Mutating a minibinder against a Cof-type HAD-IIB family hydrolase

The target was a Cof-type HAD-IIB family hydrolase from Sphingobacteriaceae.

Target sequence: MSHPKVQAVFFDIDGTLLGLKSKAIPDSTIEALAILKAKGVKIIVSTGRSYEHAQFLAPYGFDGFITFNGSYCVDSQGQPFFRHTIDADDIRILHNHLSTVDNFPVGVMTTEGAFISDITDDVTAIFELLKLEVPRPEPFTEALNNEVLQLNLFVDEDKESHIINHVLKNCESSRWCPVFIDVNARGISKKIGMEQFFARYGLSAGRTMAFGDGGNDIQMLRTAGVGVAMANAGDHVKAAADYVTGTTEEDGIWNALKRYEII

Starting minibinder sequence: MYIVQLVIEAVRVFQEENADATPAEREERGKKLGLPSGVILELEEENREILAQLLRDNPDADAQEIFSELVRAVVARYRRR

In silico complex, binder last:
Amino acid sequence: MSHPKVQAVFFDIDGTLLGLKSKAIPDSTIEALAILKAKGVKIIVSTGRSYEHAQFLAPYGFDGFITFNGSYCVDSQGQPFFRHTIDADDIRILHNHLSTVDNFPVGVMTTEGAFISDITDDVTAIFELLKLEVPRPEPFTEALNNEVLQLNLFVDEDKESHIINHVLKNCESSRWCPVFIDVNARGISKKIGMEQFFARYGLSAGRTMAFGDGGNDIQMLRTAGVGVAMANAGDHVKAAADYVTGTTEEDGIWNALKRYEII
Amino acid sequence: MYIVQLVIEAVRVFQEENADATPAEREERGKKLGLPSGVILELEEENREILAQLLRDNPDADAQEIFSELVRAVVARYRRR
Repeated sequence: MSHPKVQAVFFDIDGTLLGLKSKAIPDSTIEALAILKAKGVKIIVSTGRSYEHAQFLAPYGFDGFITFNGSYCVDSQGQPFFRHTIDADDIRILHNHLSTVDNFPVGVMTTEGAFISDITDDVTAIFELLKLEVPRPEPFTEALNNEVLQLNLFVDEDKESHIINHVLKNCESSRWCPVFIDVNARGISKKIGMEQFFARYGLSAGRTMAFGDGGNDIQMLRTAGVGVAMANAGDHVKAAADYVTGTTEEDGIWNALKRYEII
Repeated sequence: MYIVQLVIEAVRVFQEENADATPAEREERGKKLGLPSGVILELEEENREILAQLLRDNPDADAQEIFSELVRAVVARYRRR
């Protein structure tokens, strides 16, 4: 079967490059990455993680990193070249809200690192459960001096609508966990991150391939010329892909790249 | 969220293994529930026991709902300390 020459491959980390069960990158994937590099195919990480938590992948020769689900893009040398931060006015209004209306813990992810405004039992419990290091405590006023990529608001559902509609008006929220919401600038997605790399490397979307397993990968999979879902993906993610491969541990990345004759 | 993905997988495996089970069979299998190895490695024993009980008590529940109940139970435990 004849396929357009692929110029770049985008990879999610968790459940894609990095096995959920093994917590490792398979030897077959490492070999595939080396072959792609030798062929001049760009390899780009696309993750919800921060760059700090993705940079362990730098030694594999990635040509760039889409981080924070598209709000922060970093080149192969670790230099940022794109950011889409939360509006500074929204941050000031949140500060006033915390000071005068309702003070709750806020995790703040900035371009310079992360911190949390208060470490309560709820914060400790969830970070321990998720196997995440609790960020260093700092007053929320530190957010006023930084470019903010994402917030975690430890606020109940009954308050969420007011916050998004009246305090953080240029943001979107997602409540995947009952004790907090993720808050991002409106419209951020891995697709936005891909577009930055399309421009940077002169790529055509139709000549790219993407691998993912989560709901946050759906737009990326649809945007790429060939979208590949890992076997551990949910049905709605698989439906967005052109092909469903095996899991990370089943050499899914290698097998898909071989199937499409990229390697 | 790595742990979220592991819990979703555990729910899926449990529901697949018990799809045709009678109530009595689900109770017996639930007492012997083997969690996926990734869950065993990442969750403390007490949290694994909570998850196993949630799966036994809610064999048809949505995976996101099971995760939310796990979080609530864990948070409640911390609040009692």

Every structure and outcome here reflects a computational prediction of the interface, not a laboratory measurement.

In the first trial, p.Gly34Pro gave what was likely a far better binder than the starting design. Gly34 had no steady contact, whereas proline rested against target Lys21. The pose shifted: binder Tyr2 left target Leu20, and binder Met1 traded target Trp176 for Phe127, Phe180 and a hydrogen bond from its own backbone to target Asp182. Proline restricts the backbone, which may have favored this arrangement. The variant became the reference, the best design so far, on which subsequent mutations were made and judged.

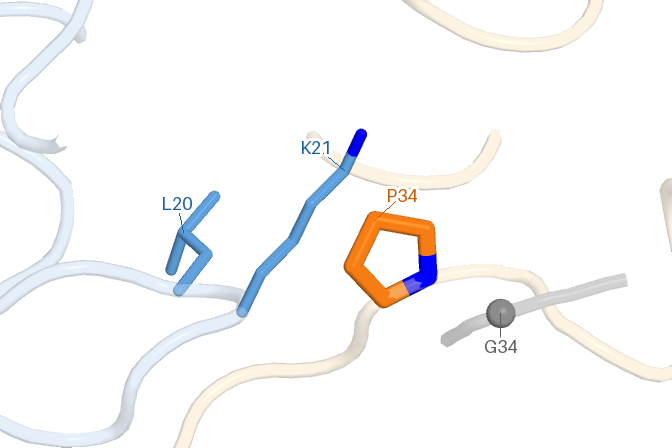
The p.Gly34Pro site with target Leu20 and Lys21, showing the old residue in gray, the new in orange and the target's residues in blue. Each close-up shows one of several predicted models, with close polar atoms joined by dashes; the text goes by what most predictions agree on, which may be fewer bonds.

The mutation p.Glu9Ala was predicted to leave binding about unchanged, and was not kept. Glu9 had only grazed target Asp213, Gly234 and His236, and alanine only grazed Leu20. There was apparently little to lose by removing this peripheral charge.

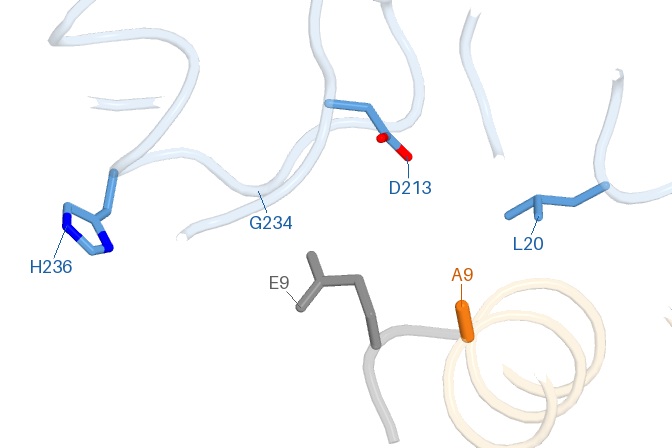
The p.Glu9Ala site with target Leu20, Asp213, Gly234 and His236.

Compared with the reference, p.Leu6Pro with p.Val75Ile produced much looser predicted binding, and both were dropped. Leu6 had lain against target Asp14, but proline held no steady contact. Isoleucine at binder position 75 met target Asp122 and Val179 more fully than valine had. Proline lacks the amide hydrogen that a helix uses, so disruption of the first helix was a plausible cause, though neither mutation was tested alone.

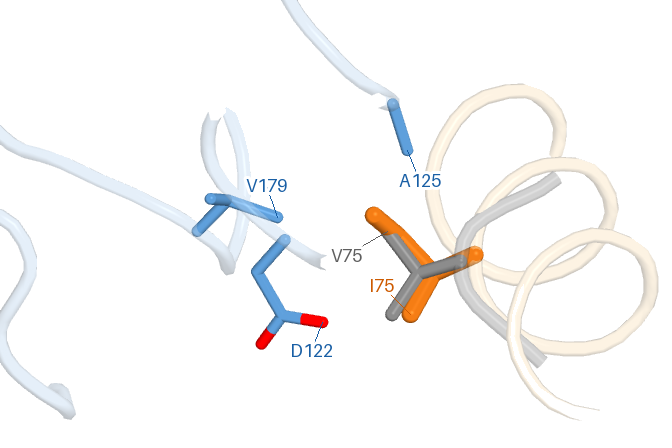
The p.Val75Ile site with target Asp122, Ala125 and Val179.

The trial of p.Gln5Glu with p.Glu44Asp came out worse than the reference in the prediction, and was set aside. Binder residue 5 still touched target Trp176 but now placed a negative charge near target Asp182, possibly causing repulsion. The shorter Asp44 touched target Lys131 without the salt bridge Glu44 had made. This trial alone could not separate the two effects.

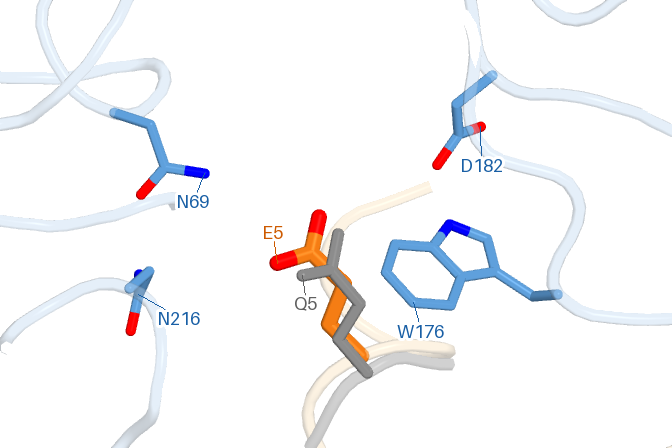
The p.Gln5Glu site with target Asn69, Trp176, Asp182 and Asn216.

In a binder loop, p.Ser37Gln strongly disfavored modelled binding and was discarded. Serine had sat against target Lys23, while glutamine found no steady partner. The pose shifted, and binder Met1 lost target Phe127, Phe180 and Asp182. Perhaps the loop had no room for a longer side chain.

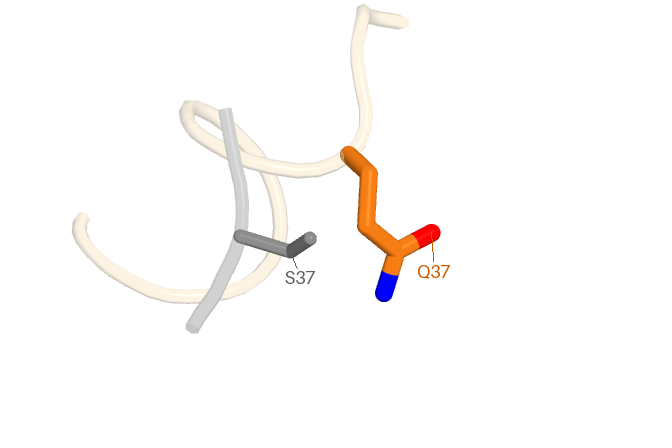
The p.Ser37Gln site, with no target residue near enough to be drawn.

Predicted binding of the variant combining p.Met1Val and p.Ser37Glu was greatly impaired, so the reference stood. Met1 had nestled among target Ile126, Phe127 and Phe180 and bonded to Asp182, but the short, branched valine merely brushed Leu132. Glu37, like glutamine before it, lost target Lys23. Either loss could have mattered.

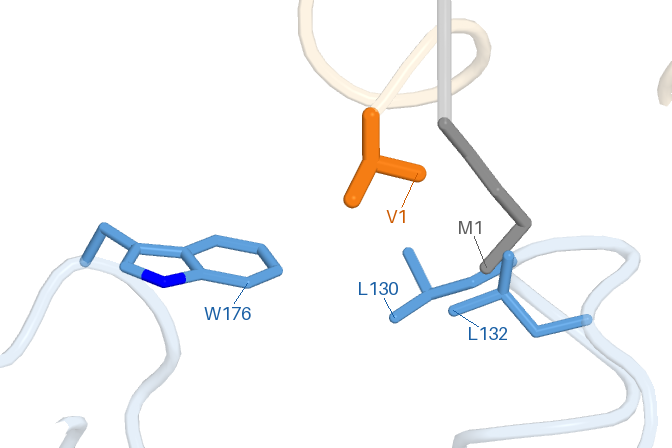
The p.Met1Val site with target Leu130, Leu132 and Trp176.

With p.Asn47Val, in its third helix, the design was likely a poorer binder than the reference and was not retained. Both asparagine and valine touched target Leu129. Elsewhere, binder Glu44 lost its salt bridge to target Lys131, while binder Glu9 and Glu16 gained contacts. These mixed changes did not clearly explain the result.

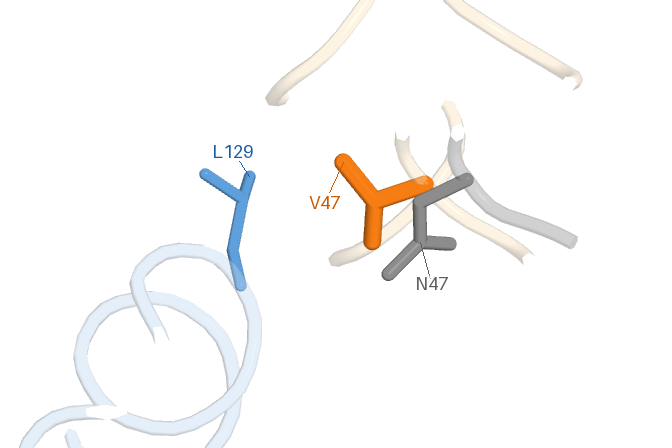
The p.Asn47Val site with target Leu129.

The mutation p.Gly38Ala was predicted to weaken binding greatly, and was dropped. Glycine had lightly touched target Leu18 and Arg49, and alanine lightly touched Leu20. However, the pose shifted, and binder Met1 again lost target Phe127, Phe180 and Asp182. The reference pose may have required glycine's small size or unusual backbone freedom.

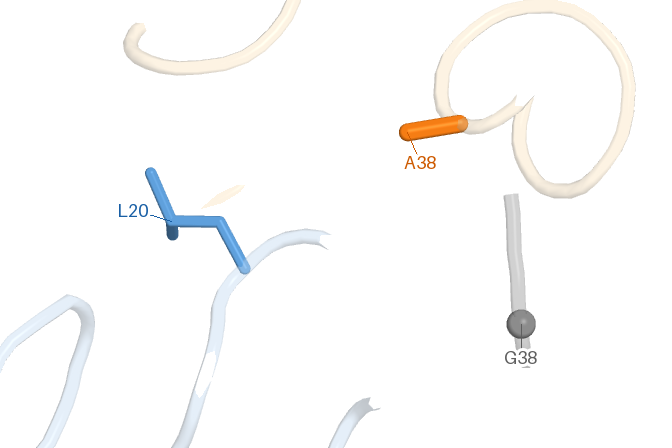
The p.Gly38Ala site with target Leu20.

Together, p.Arg72Tyr and p.Tyr78Phe produced computed binding roughly equivalent to that of the reference, which stayed in place. Tyr72 leaned on target Pro178 as arginine had. Phe78 kept the contacts with target Thr124, Ala125 and Glu128 but, lacking a hydroxyl, lost the hydrogen bond to Glu128. This suggested that the ring's packing mattered more than that bond.

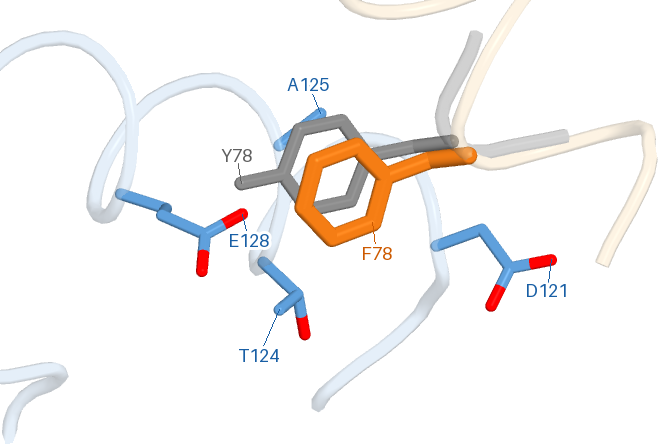
The p.Tyr78Phe site with target Asp121, Thr124, Ala125 and Glu128.

Set against the reference, p.Met1Tyr was predicted to be far worse and was rejected. Tyrosine still touched target Phe180 and hydrogen-bonded to Asp182, but lay against Leu132 and Trp176 instead of Ile126 and Phe127. The pose shifted, separating binder Gln5 from target Trp176 and binder Leu6 from target Asp14. A rigid ring probably could not fit where flexible methionine had.

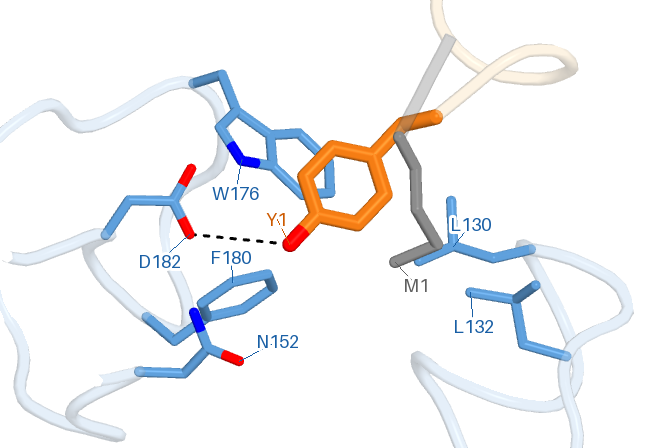
The p.Met1Tyr site with target residues including Leu132, Trp176, Phe180 and Asp182.

The pair p.Glu9Asn and p.Arg79Lys had an essentially neutral influence on modelled binding and was not carried forward. Asn9, like glutamate, only skimmed the target. Lys79 preserved arginine's salt bridge to target Asp122 and added contact with Asp121, suggesting that either positive side chain could serve.

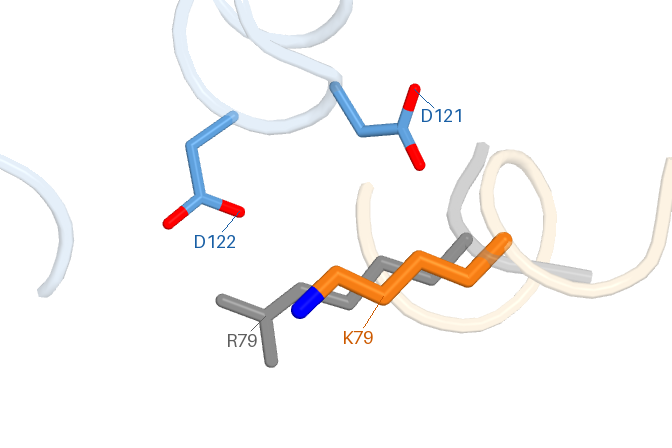
The p.Arg79Lys site with target Asp121 and Asp122.

Predicted binding of the variant carrying p.Ser37Gly and p.Arg48Ala was improved, and it became the reference with p.Gly34Pro still in place. Where serine had simply touched target Lys23, Gly37 formed a backbone-to-backbone hydrogen bond with it. Binder Tyr2 also gained a hydrogen bond to target Asp14. Binder residue 48 had no steady contact before or after. Glycine may have let the loop approach more closely, but the gain could be assigned only to the pair.

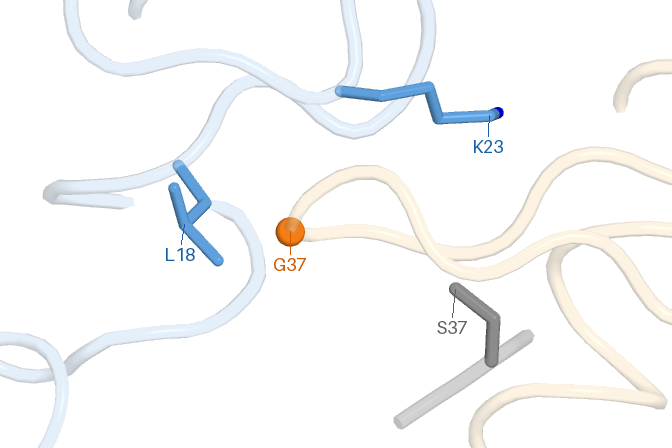
The p.Ser37Gly site with target Leu18 and Lys23.

Combining p.Met1Arg and p.Leu41Gln likely made a far poorer binder than this new reference, and neither was kept. Arg1 formed a salt bridge with target Asp182 and touched Trp176, but gave up methionine's contacts with Phe127 and Phe180. Leu41 had rested on target Leu130 and Lys131, whereas glutamine scarcely reached Lys131. The pose shifted too. Both mutations replaced nonpolar side chains, a loss the salt bridge apparently could not offset.

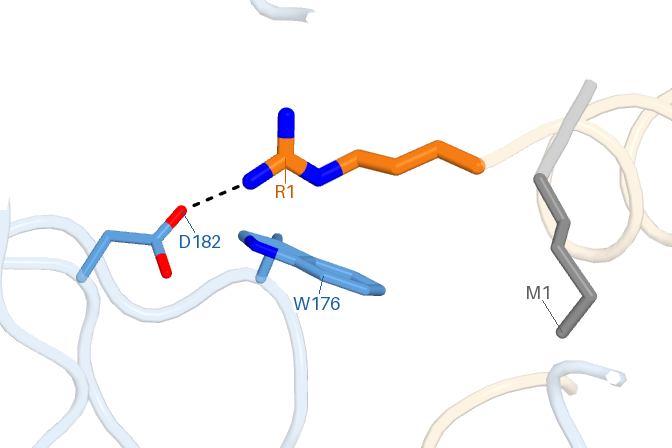
The p.Met1Arg site with target Trp176 and Asp182.

On its own, p.Glu44Asp left predicted binding about unchanged and was not adopted. Glu44 had bridged to target Lys131 while lying near the like-charged target Glu128. Aspartate did neither, so the lost attraction and repulsion may have cancelled. This pointed to p.Gln5Glu as the likelier cause of the earlier pair's decline, although the reference had since changed.

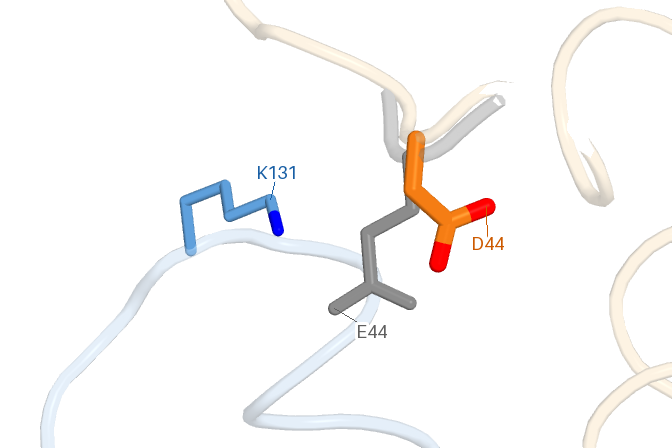
The p.Glu44Asp site with target Lys131.

The best design overall carried p.Gly34Pro, p.Ser37Gly and p.Arg48Ala. It was predicted to bind far better than the starting design, with a confidently modelled interface.

Final sequence: MYIVQLVIEAVRVFQEENADATPAEREERGKKLPLPGGVILELEEENAEILAQLLRDNPDADAQEIFSELVRAVVARYRRR

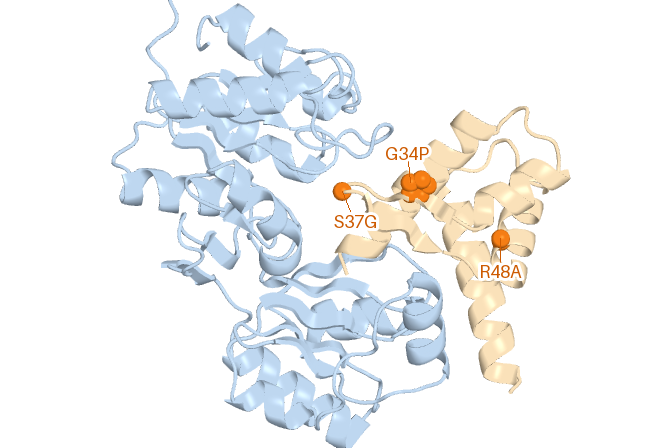
The final complex, with the target pale blue, the binder pale orange and side chains that differ from the start as orange spheres.

For this target, the predictions favored flexible, nonpolar methionine at binder position 1, reaching target Phe127 and Phe180 with its backbone bonded to Asp182. In the first helix, binder Tyr2 and Leu6 met target Asp14, while binder Val4, Gln5 and Ile8 covered target Trp176. Near target Lys23, the favored binder had Pro34 and glycines at 37 and 38, followed by nonpolar Leu41 against target Leu130 and Lys131.

The binder's last helix supplied hydrophobic Phe67, Leu70, Val71, Val74 and Val75 for the surface around target Ile126, Leu129 and Cys177 to Val179. Either aromatic ring tried at binder position 78 and either positive charge at 79 appeared acceptable, and positions 9, 44 and 72 tolerated change. The predictions argued against tyrosine at 1, long side chains at 37, alanine at 38 and valine at 47. With less certainty, since they were tried only in pairs, they also disfavored valine or arginine at 1, a negative charge at 5, proline at 6 and glutamine at 41.